# Mutating an antibody Fv against an Undibacterium hemerythrin family protein

Target, a hemerythrin family protein from Undibacterium (possibly one domain of it): MDFFQWDDGLSVGNRMIDRDHLELLTLVNELHAASEQGLGDQIIVKTLQTLFAYTQEHFQREELLMEHIHYPELEQHRAQHQKLIAQVVLLQDAMTRGRGEVASSTAELLRYWLIHHIKRTDKKLALAIAAAGLAEL

Starting Fv: VH: EVQLQQSGPELVRPGASMKISCKASGYTDTYGDMNWVKQSHGKNLEWIGLILLTTSVASYNQKFKGKATLTVDKSSSTAYMELLSLTSEDSAVYYCARENGFFDFEYDELYWGQGTTLTVSS VL: QAVVTQESALTTSPGETVTLTCRSSTGAITGDNNLNWVQEKPDHLFTGLIGGIINRVPGVPARFSGSLIGDKAALTITGAQTEDEAIYFCALWLGSYWVFGGGTKLTVL

Predicted structure:
Amino acid sequence: MDFFQWDDGLSVGNRMIDRDHLELLTLVNELHAASEQGLGDQIIVKTLQTLFAYTQEHFQREELLMEHIHYPELEQHRAQHQKLIAQVVLLQDAMTRGRGEVASSTAELLRYWLIHHIKRTDKKLALAIAAAGLAEL
Amino acid sequence: EVQLQQSGPELVRPGASMKISCKASGYTDTYGDMNWVKQSHGKNLEWIGLILLTTSVASYNQKFKGKATLTVDKSSSTAYMELLSLTSEDSAVYYCARENGFFDFEYDELYWGQGTTLTVSS
Amino acid sequence: QAVVTQESALTTSPGETVTLTCRSSTGAITGDNNLNWVQEKPDHLFTGLIGGIINRVPGVPARFSGSLIGDKAALTITGAQTEDEAIYFCALWLGSYWVFGGGTKLTVL
Repeated sequence: MDFFQWDDGLSVGNRMIDRDHLELLTLVNELHAASEQGLGDQIIVKTLQTLFAYTQEHFQREELLMEHIHYPELEQHRAQHQKLIAQVVLLQDAMTRGRGEVASSTAELLRYWLIHHIKRTDKKLALAIAAAGLAEL
Repeated sequence: EVQLQQSGPELVRPGASMKISCKASGYTDTYGDMNWVKQSHGKNLEWIGLILLTTSVASYNQKFKGKATLTVDKSSSTAYMELLSLTSEDSAVYYCARENGFFDFEYDELYWGQGTTLTVSS
Repeated sequence: QAVVTQESALTTSPGETVTLTCRSSTGAITGDNNLNWVQEKPDHLFTGLIGGIINRVPGVPARFSGSLIGDKAALTITGAQTEDEAIYFCALWLGSYWVFGGGTKLTVL
């Protein structure tokens, strides 16, 4: 059974956002598996780099949409993104410096963060996108 | 209702090391960070660094690299700062400070410990 | 090196409105920044007042409010009281570190 399992309760009802969240979930599972299987620091660092790049791309897609629709909670939503980015930067630096042992706790952080971000903030954004007539993005 | 309880005041000799503790209670999750701040007598506040509470990864102000070492014990909810090779310039009040909850960003406030006075005798 | 600048001292009277400001050398303070206002009272008593620029901490009196004024963050005390005599710091999160202002000593006469 995967470390991070998708269920329909995580859907926000927006195809682009849900696809990004599913890919992020997949990458979190890969990071966790790399740690649990002891695949070595180089593989763990590469996996986190891929996850981090995709996370930044996902956040950029959401923030551009929020700017486009003049989303009233843009600043609060971006602040959540910035808080996670700050932690992941420090974790990536630590793993690059040989602290690969933090990969499992990093996967736990990312699972926790993604679940709560989806349920608390991304569902609101998806409703606002739909109300602006952009549900097909 | 986050509360941060620091260890008591210390008087130490130059060249010694000392460790300040900061015990946290009342916070809603463990995914935050703990910050450490120096207040010199009559001076501005200086950020020393932070430690991520779940991973124990620390990040430091360049001025304090080699001076301070940050650790955390999750089982006791206690963060530590060790100060090395103490001189009279290290005499100050030291604070721990932490935001409440990863997703309580509505306030984004720092909760402060009561401070730990360090006096390095000459 | 980022510098956060505050007024060194301000004087007000009970019942008056006073505004403290906080400016960053890195550019305008915007809604994307995390900025805190913190009150220091005698014997190193620090109390958070405002987080996220505008959000009053629960239990903080309603006379305290946070805002943006032009490129600066501001703390406004509407109807100042004698117990508001304190030092007020702003703390700005710059993505990976905090920078503190030099503090404003507020005197209430």

The site is almost entirely helical, with a hydrophobic patch around target L90, L91 and A94, an aromatic pair at Y112 and W113, and charged residues including E75, K83 and R120. Initially, heavy CDR-H2 covers the patch, while CDR-H1 and CDR-H3 reach the aromatics.

Binder residues are labelled heavy or light and numbered sequentially along each chain, not by an antibody scheme. All structures, and all judgments of whether binding rises, falls or holds, are computed rather than measured. Each variant is compared with the reference, the best design so far.

## Heavy Y31R and F103H

This pair is predicted to diminish binding sharply. In the reference, heavy Y31 lies against target L109 and Y112, and heavy F103 sits among Y112, W113, H116 and H117. The variant cannot be placed reliably, so its contacts are unknown. Polar replacements may suit these surfaces poorly, but neither can be blamed individually.

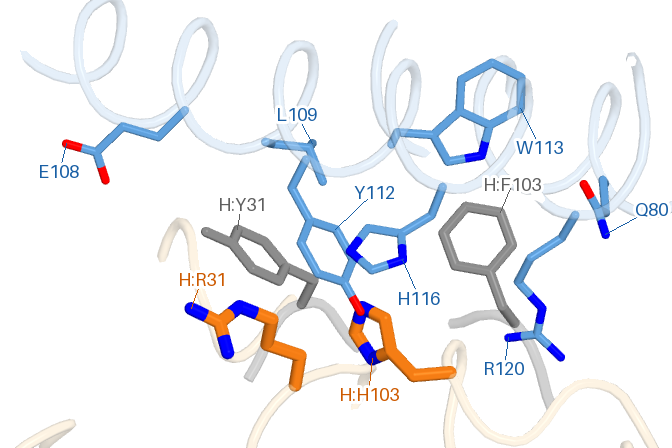
Heavy Y31R and F103H, laid onto the earlier pose near target L109, Y112 and W113, with old side chains gray, new ones orange and target residues blue. The close-ups each come from a single predicted structure, whose polar contacts are dashed; the discussion ignores those that don't recur across predictions.

## Light W93Y

Predicted affinity increases, and the variant becomes the reference. Either ring in CDR-L3 only grazes target A86, so the local contact does not explain the gain. Elsewhere, heavy Y31 gains contact with target E108, heavy T54 with S105 and light S96 with L90, suggesting that the smaller ring lets the Fv settle differently.

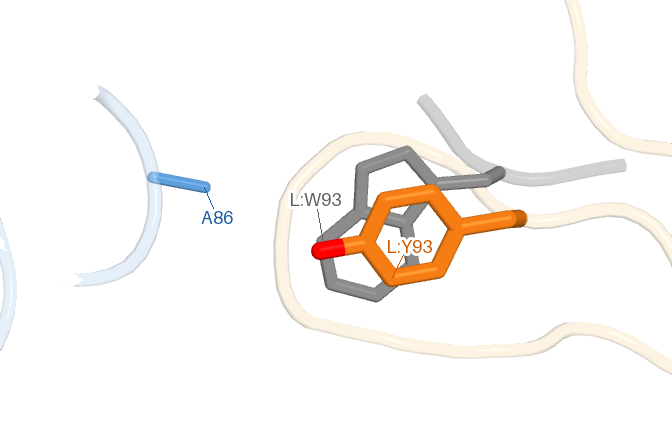
Light W93Y beside target A86.

## Heavy Y31F and L50F

The variant ranks lower. Heavy F31 keeps the tyrosine's contacts with target E108, L109 and Y112, and heavy F50 meets L90 more fully than leucine does. However, light S96 loses L90 and heavy F102 loses K83. The missing hydroxyl or the added bulk could be responsible.

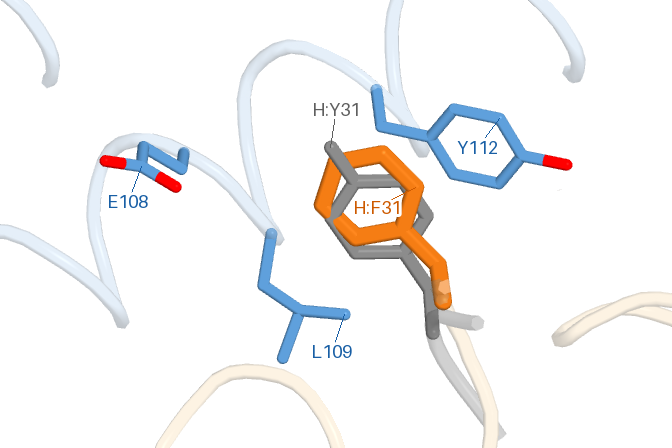
Heavy Y31F with target E108, L109 and Y112.

## Heavy F102L

Predicted affinity is essentially unchanged, and the reference stays. The phenylalanine contacts target K83, L84, Q87 and W113, whereas leucine rests against Y112 and W113. An aromatic ring appears dispensable at this CDR-H3 position.

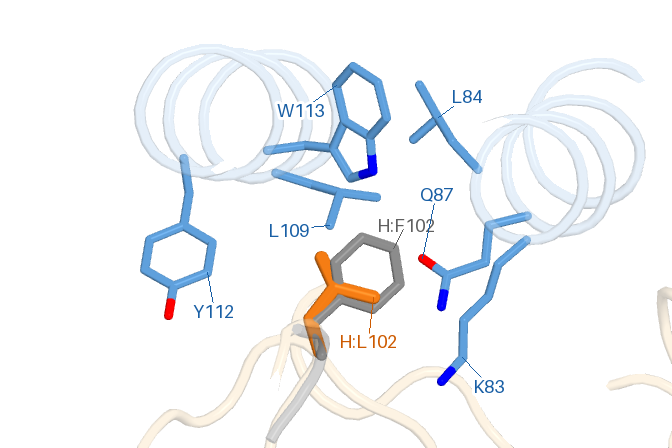
Heavy F102L among target K83, L84, Q87, Y112 and W113.

## Heavy G32Q

This variant is predicted to bind more weakly. The CDR-H1 glycine has no persistent target contact, and glutamine only brushes K83 and Q87. The loop may need glycine's small size or backbone freedom.

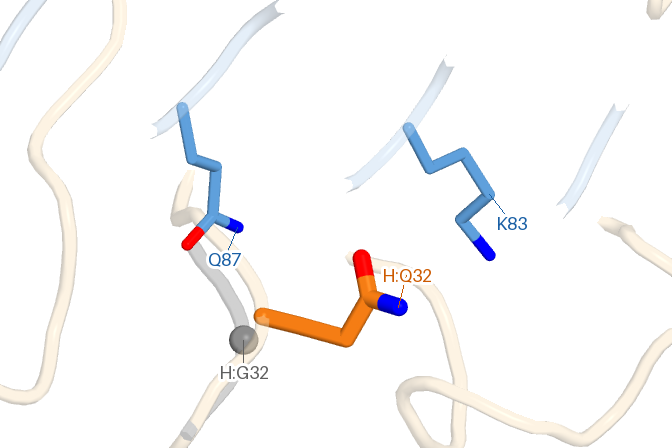
Heavy G32Q near target K83 and Q87.

## Heavy V57A and S59A

Predicted affinity decreases steeply. In the reference, heavy V57 nestles against target L91, A94 and V102, and heavy S59 against L90. No dependable pose emerges for the variant. Trimming both probably leaves the hydrophobic patch poorly covered, though their separate effects are unknown.

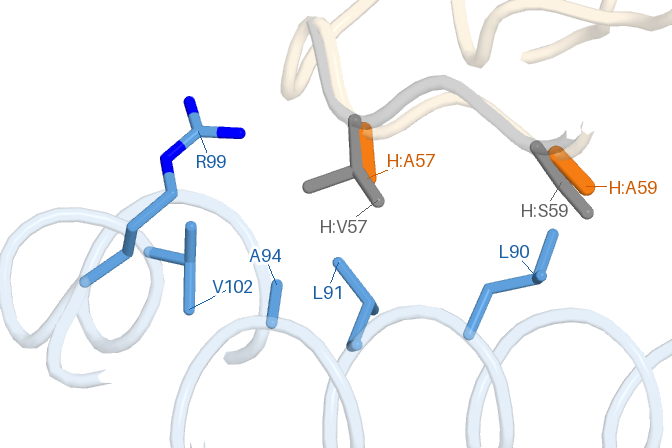
Heavy V57A and S59A facing target L90, L91, A94 and V102.

## Heavy T55V and F103V

Together these are predicted to boost binding, and both are carried forward. Heavy V55 keeps target L91 and S105 and adds V102; replacing a hydroxyl with a methyl plausibly suits this nonpolar surface. Heavy V103 retains Y112, W113 and H116 but gives up H117. The backbone of heavy S56 also gains a hydrogen bond to target R99. Neither mutation can be credited alone.

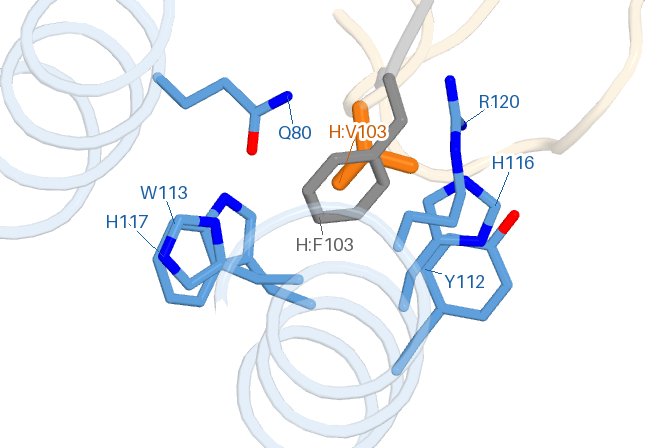
Heavy F103V beside target Y112, W113, H116 and H117.

## Heavy T54S and F102L

The variant ranks higher and becomes the reference. Heavy S54 skims target S105, as threonine does, and also L109. Heavy L102 keeps L109 and W113 while releasing K83, L84 and Q87, and heavy D108 forms a salt bridge with K83. Since F102L alone was neutral earlier, the gain may come from T54S, the pairing or the changed background.

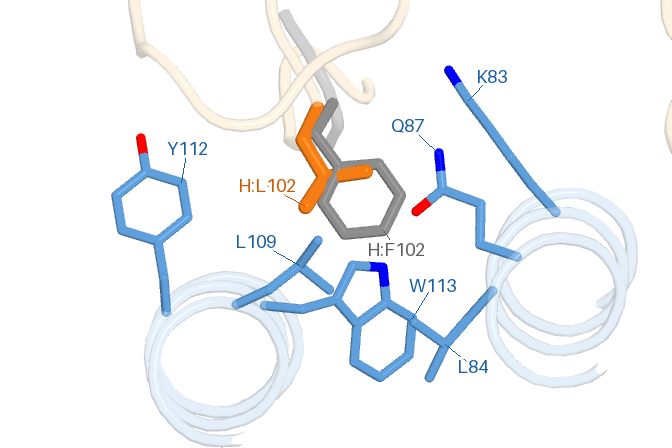
Heavy F102L with target K83, Q87, L109 and W113.

## Heavy L52V and S54R

Predicted binding falls a long way. Heavy L52 sits firmly against target Q87 and L91, whereas the shorter valine loses L91 and only skirts Q87, L90 and L109. Heavy R54 forms a salt bridge with target E108, which may not repay the lost packing or the cost of accommodating arginine.

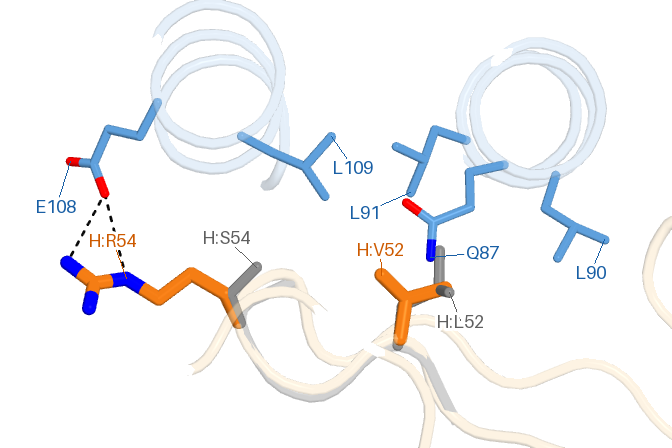
Heavy L52V and S54R near target Q87, L91 and E108.

## Heavy D29A, L52K, S56I and L102I

This combination ranks far lower, and its pose is too uncertain to read. Alanine cannot make the side-chain hydrogen bond that heavy D29 offers target Y112, and lysine brings charge to a position facing L91. Heavy S56I and L102I alter residues that contact R99 and W113, respectively. Any of these could contribute.

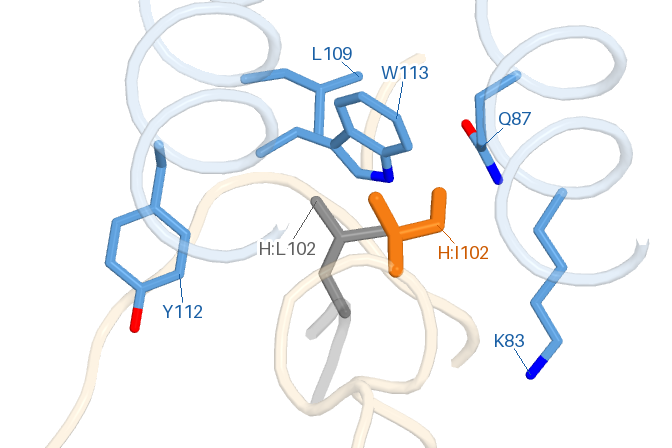
Heavy L102I near target L109, Y112 and W113.

## Heavy Y31D and S59A

The pair is predicted to bind much more weakly. Heavy D31 keeps target Y112 and gains a backbone hydrogen bond to Q87, but loses E108 and L109. The hydrogen bonds from heavy D29 to Y112 and heavy S56 to R99 disappear too. Heavy A59 still contacts L90, so the lost ring, replaced by an acid near E108, is a plausible but unisolated cause.

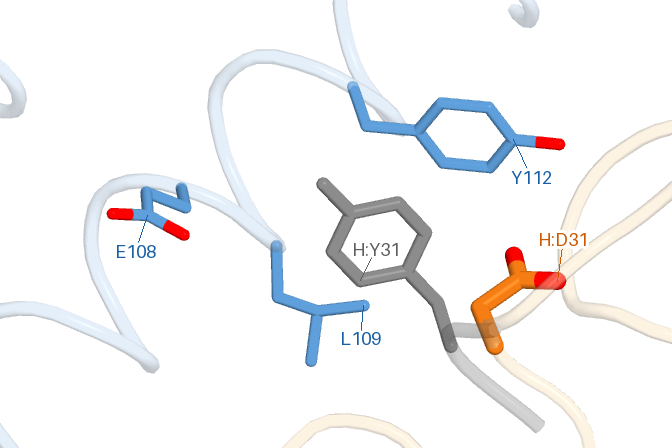
Heavy Y31D with target E108, L109 and Y112.

## Heavy E99N and F105P, light G31L and D32S

Predicted affinity increases, and all four mutations enter the reference. Light D32 forms a salt bridge with target R78 but sits close to the like-charged E75. Serine removes that repulsion, hydrogen-bonds to E75 and still touches R78. Light L31 adds contact with Q76.

The heavy mutations give up contacts: N99 loses the salt bridge to target K83, and P105 leaves Q80, H116 and H117, only just reaching R120. The CDR-L1 changes offer the readiest explanation, although proline might also help by stiffening CDR-H3.

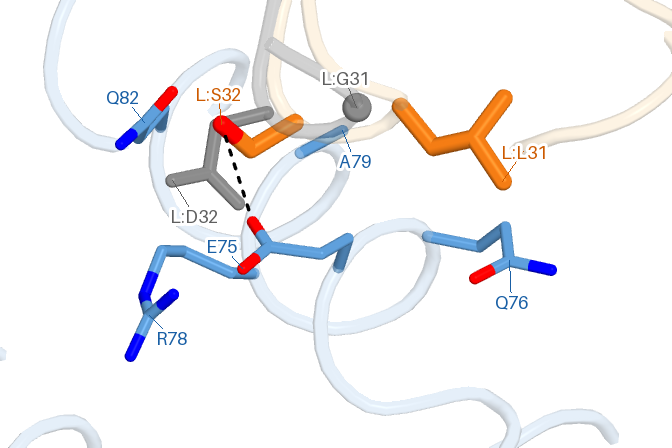
Light G31L and D32S beside target E75, Q76 and R78.

## Heavy L52I

The variant ranks about level with the reference, which is kept. Both isomers contact target Q87, L90 and L91, suggesting that hydrophobic bulk matters more here than branching. Heavy D33 gains a hydrogen bond to Q87, while heavy E106 loses its salt bridge to R120.

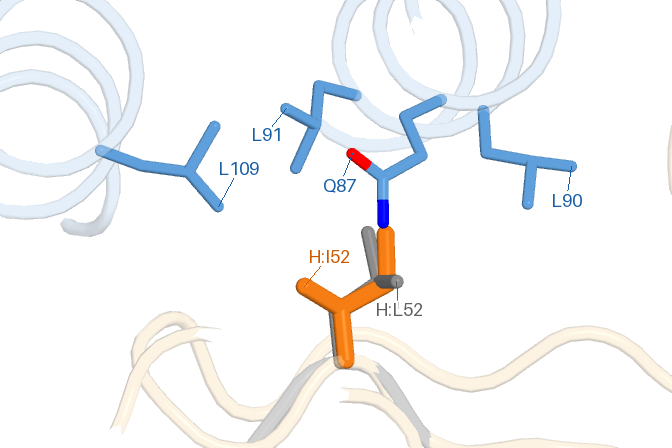
Heavy L52I against target Q87, L90 and L91.

## Heavy L50W and S54R

A large decrease in affinity is predicted. Heavy W50 trades leucine's marginal contact with target L90 for contact with Q87, and heavy R54 again pairs with E108. The contacts alone do not explain the drop. Every variant enlarging heavy 50 or 54 has fared worse, hinting at limited room, but each carries another mutation.

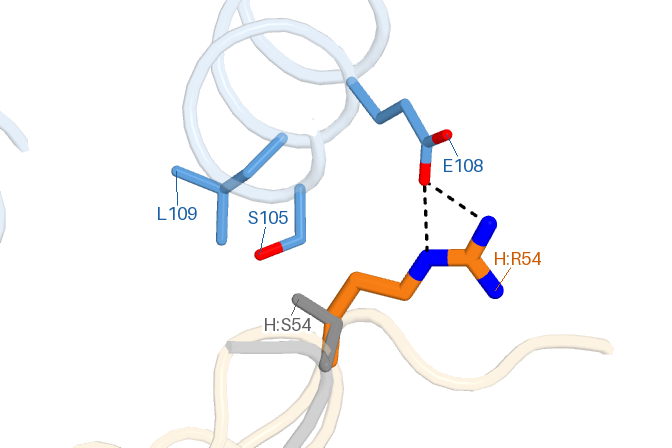
Heavy S54R near target S105, E108 and L109.

## Heavy V57L

This mutation is predicted to diminish binding. Leucine keeps target L91 and A94 but exchanges V102 for L90. Although heavy V55 picks up V102, the backbone hydrogen bond from heavy S56 to R99 is lost. The longer side chain may nudge CDR-H2 out of place.

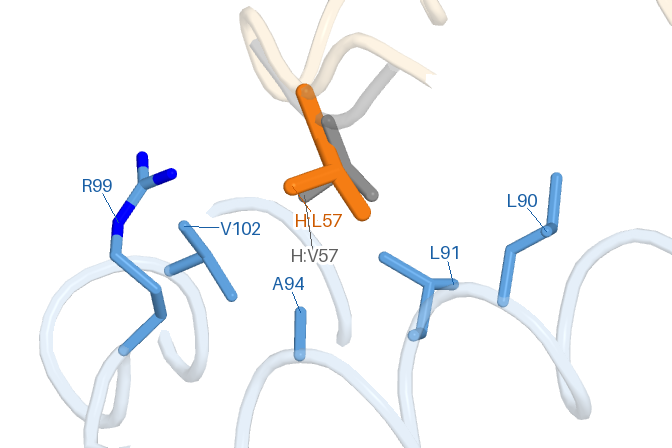
Heavy V57L among target L90, L91, A94, R99 and V102.

## Light N34Y

Predicted affinity holds steady, so the mutation is not retained. Tyrosine keeps the contact with target K83 and adds A79, including a hydrogen bond to its backbone. Meanwhile, light S32 loses E75 and heavy E106 loses R120, so gains and losses may cancel.

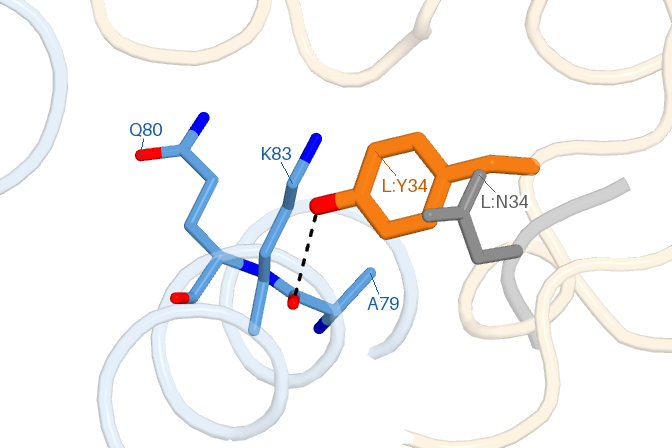
Light N34Y beside target A79, Q80 and K83.

## Heavy D104V and light S32F

The variant is predicted to bind more weakly. Heavy V104 keeps target Q80 but loses the aspartate's salt bridge to K83 and backbone hydrogen bond to R120; the heavy E106 bridge to R120 also goes. Light F32 touches R78 but no longer engages E75. Both mutations put nonpolar groups against charged surface, a likely reason for the decline.

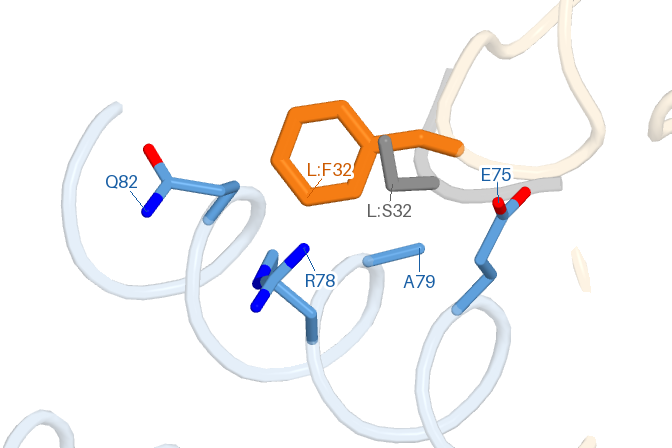
Light S32F near target E75 and R78.

## The resulting design and what the target wants

The best design carries heavy T54S, T55V, E99N, F102L, F103V and F105P, with light G31L, D32S and W93Y. It ranks far higher than the start, and its predicted interface is confident.

Final Fv: VH: EVQLQQSGPELVRPGASMKISCKASGYTDTYGDMNWVKQSHGKNLEWIGLILLSVSVASYNQKFKGKATLTVDKSSSTAYMELLSLTSEDSAVYYCARNNGLVDPEYDELYWGQGTTLTVSS VL: QAVVTQESALTTSPGETVTLTCRSSTGAITLSNNLNWVQEKPDHLFTGLIGGIINRVPGVPARFSGSLIGDKAALTITGAQTEDEAIYFCALYLGSYWVFGGGTKLTVL

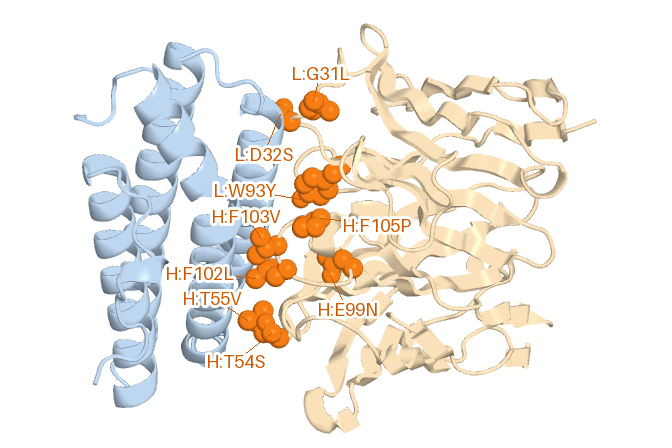
The whole final complex, with the target pale blue, the binder pale orange and side chains that differ from the start as orange spheres.

The predictions favor closely fitted aliphatic residues over target L90, L91, A94 and V102: leucine or isoleucine at heavy 52, and valine at heavy 55 and 57. Alongside them, heavy S59 contacts L90 and the heavy S56 backbone bonds to R99. Around target L109, Y112 and W113, they favor keeping heavy D29 and Y31, while leucine and valine suffice at heavy 102 and 103.

The charged surface appears to want polar partners: acidic heavy D104, E106 and D108 for target K83 and R120, and a small, neutral hydrogen bonder at light 32 for E75. At light 93, tyrosine is preferred to tryptophan.

The predictions discourage enlarging heavy G32 or V57. Less certainly, because the mutations came in combinations, they argue against bulk at heavy 50 and 54, charge at heavy 31 and 52, alanine at heavy 57 and 59, and nonpolar residues at heavy 104 and light 32. A new salt bridge or hydrogen bond does not by itself ensure tighter predicted binding.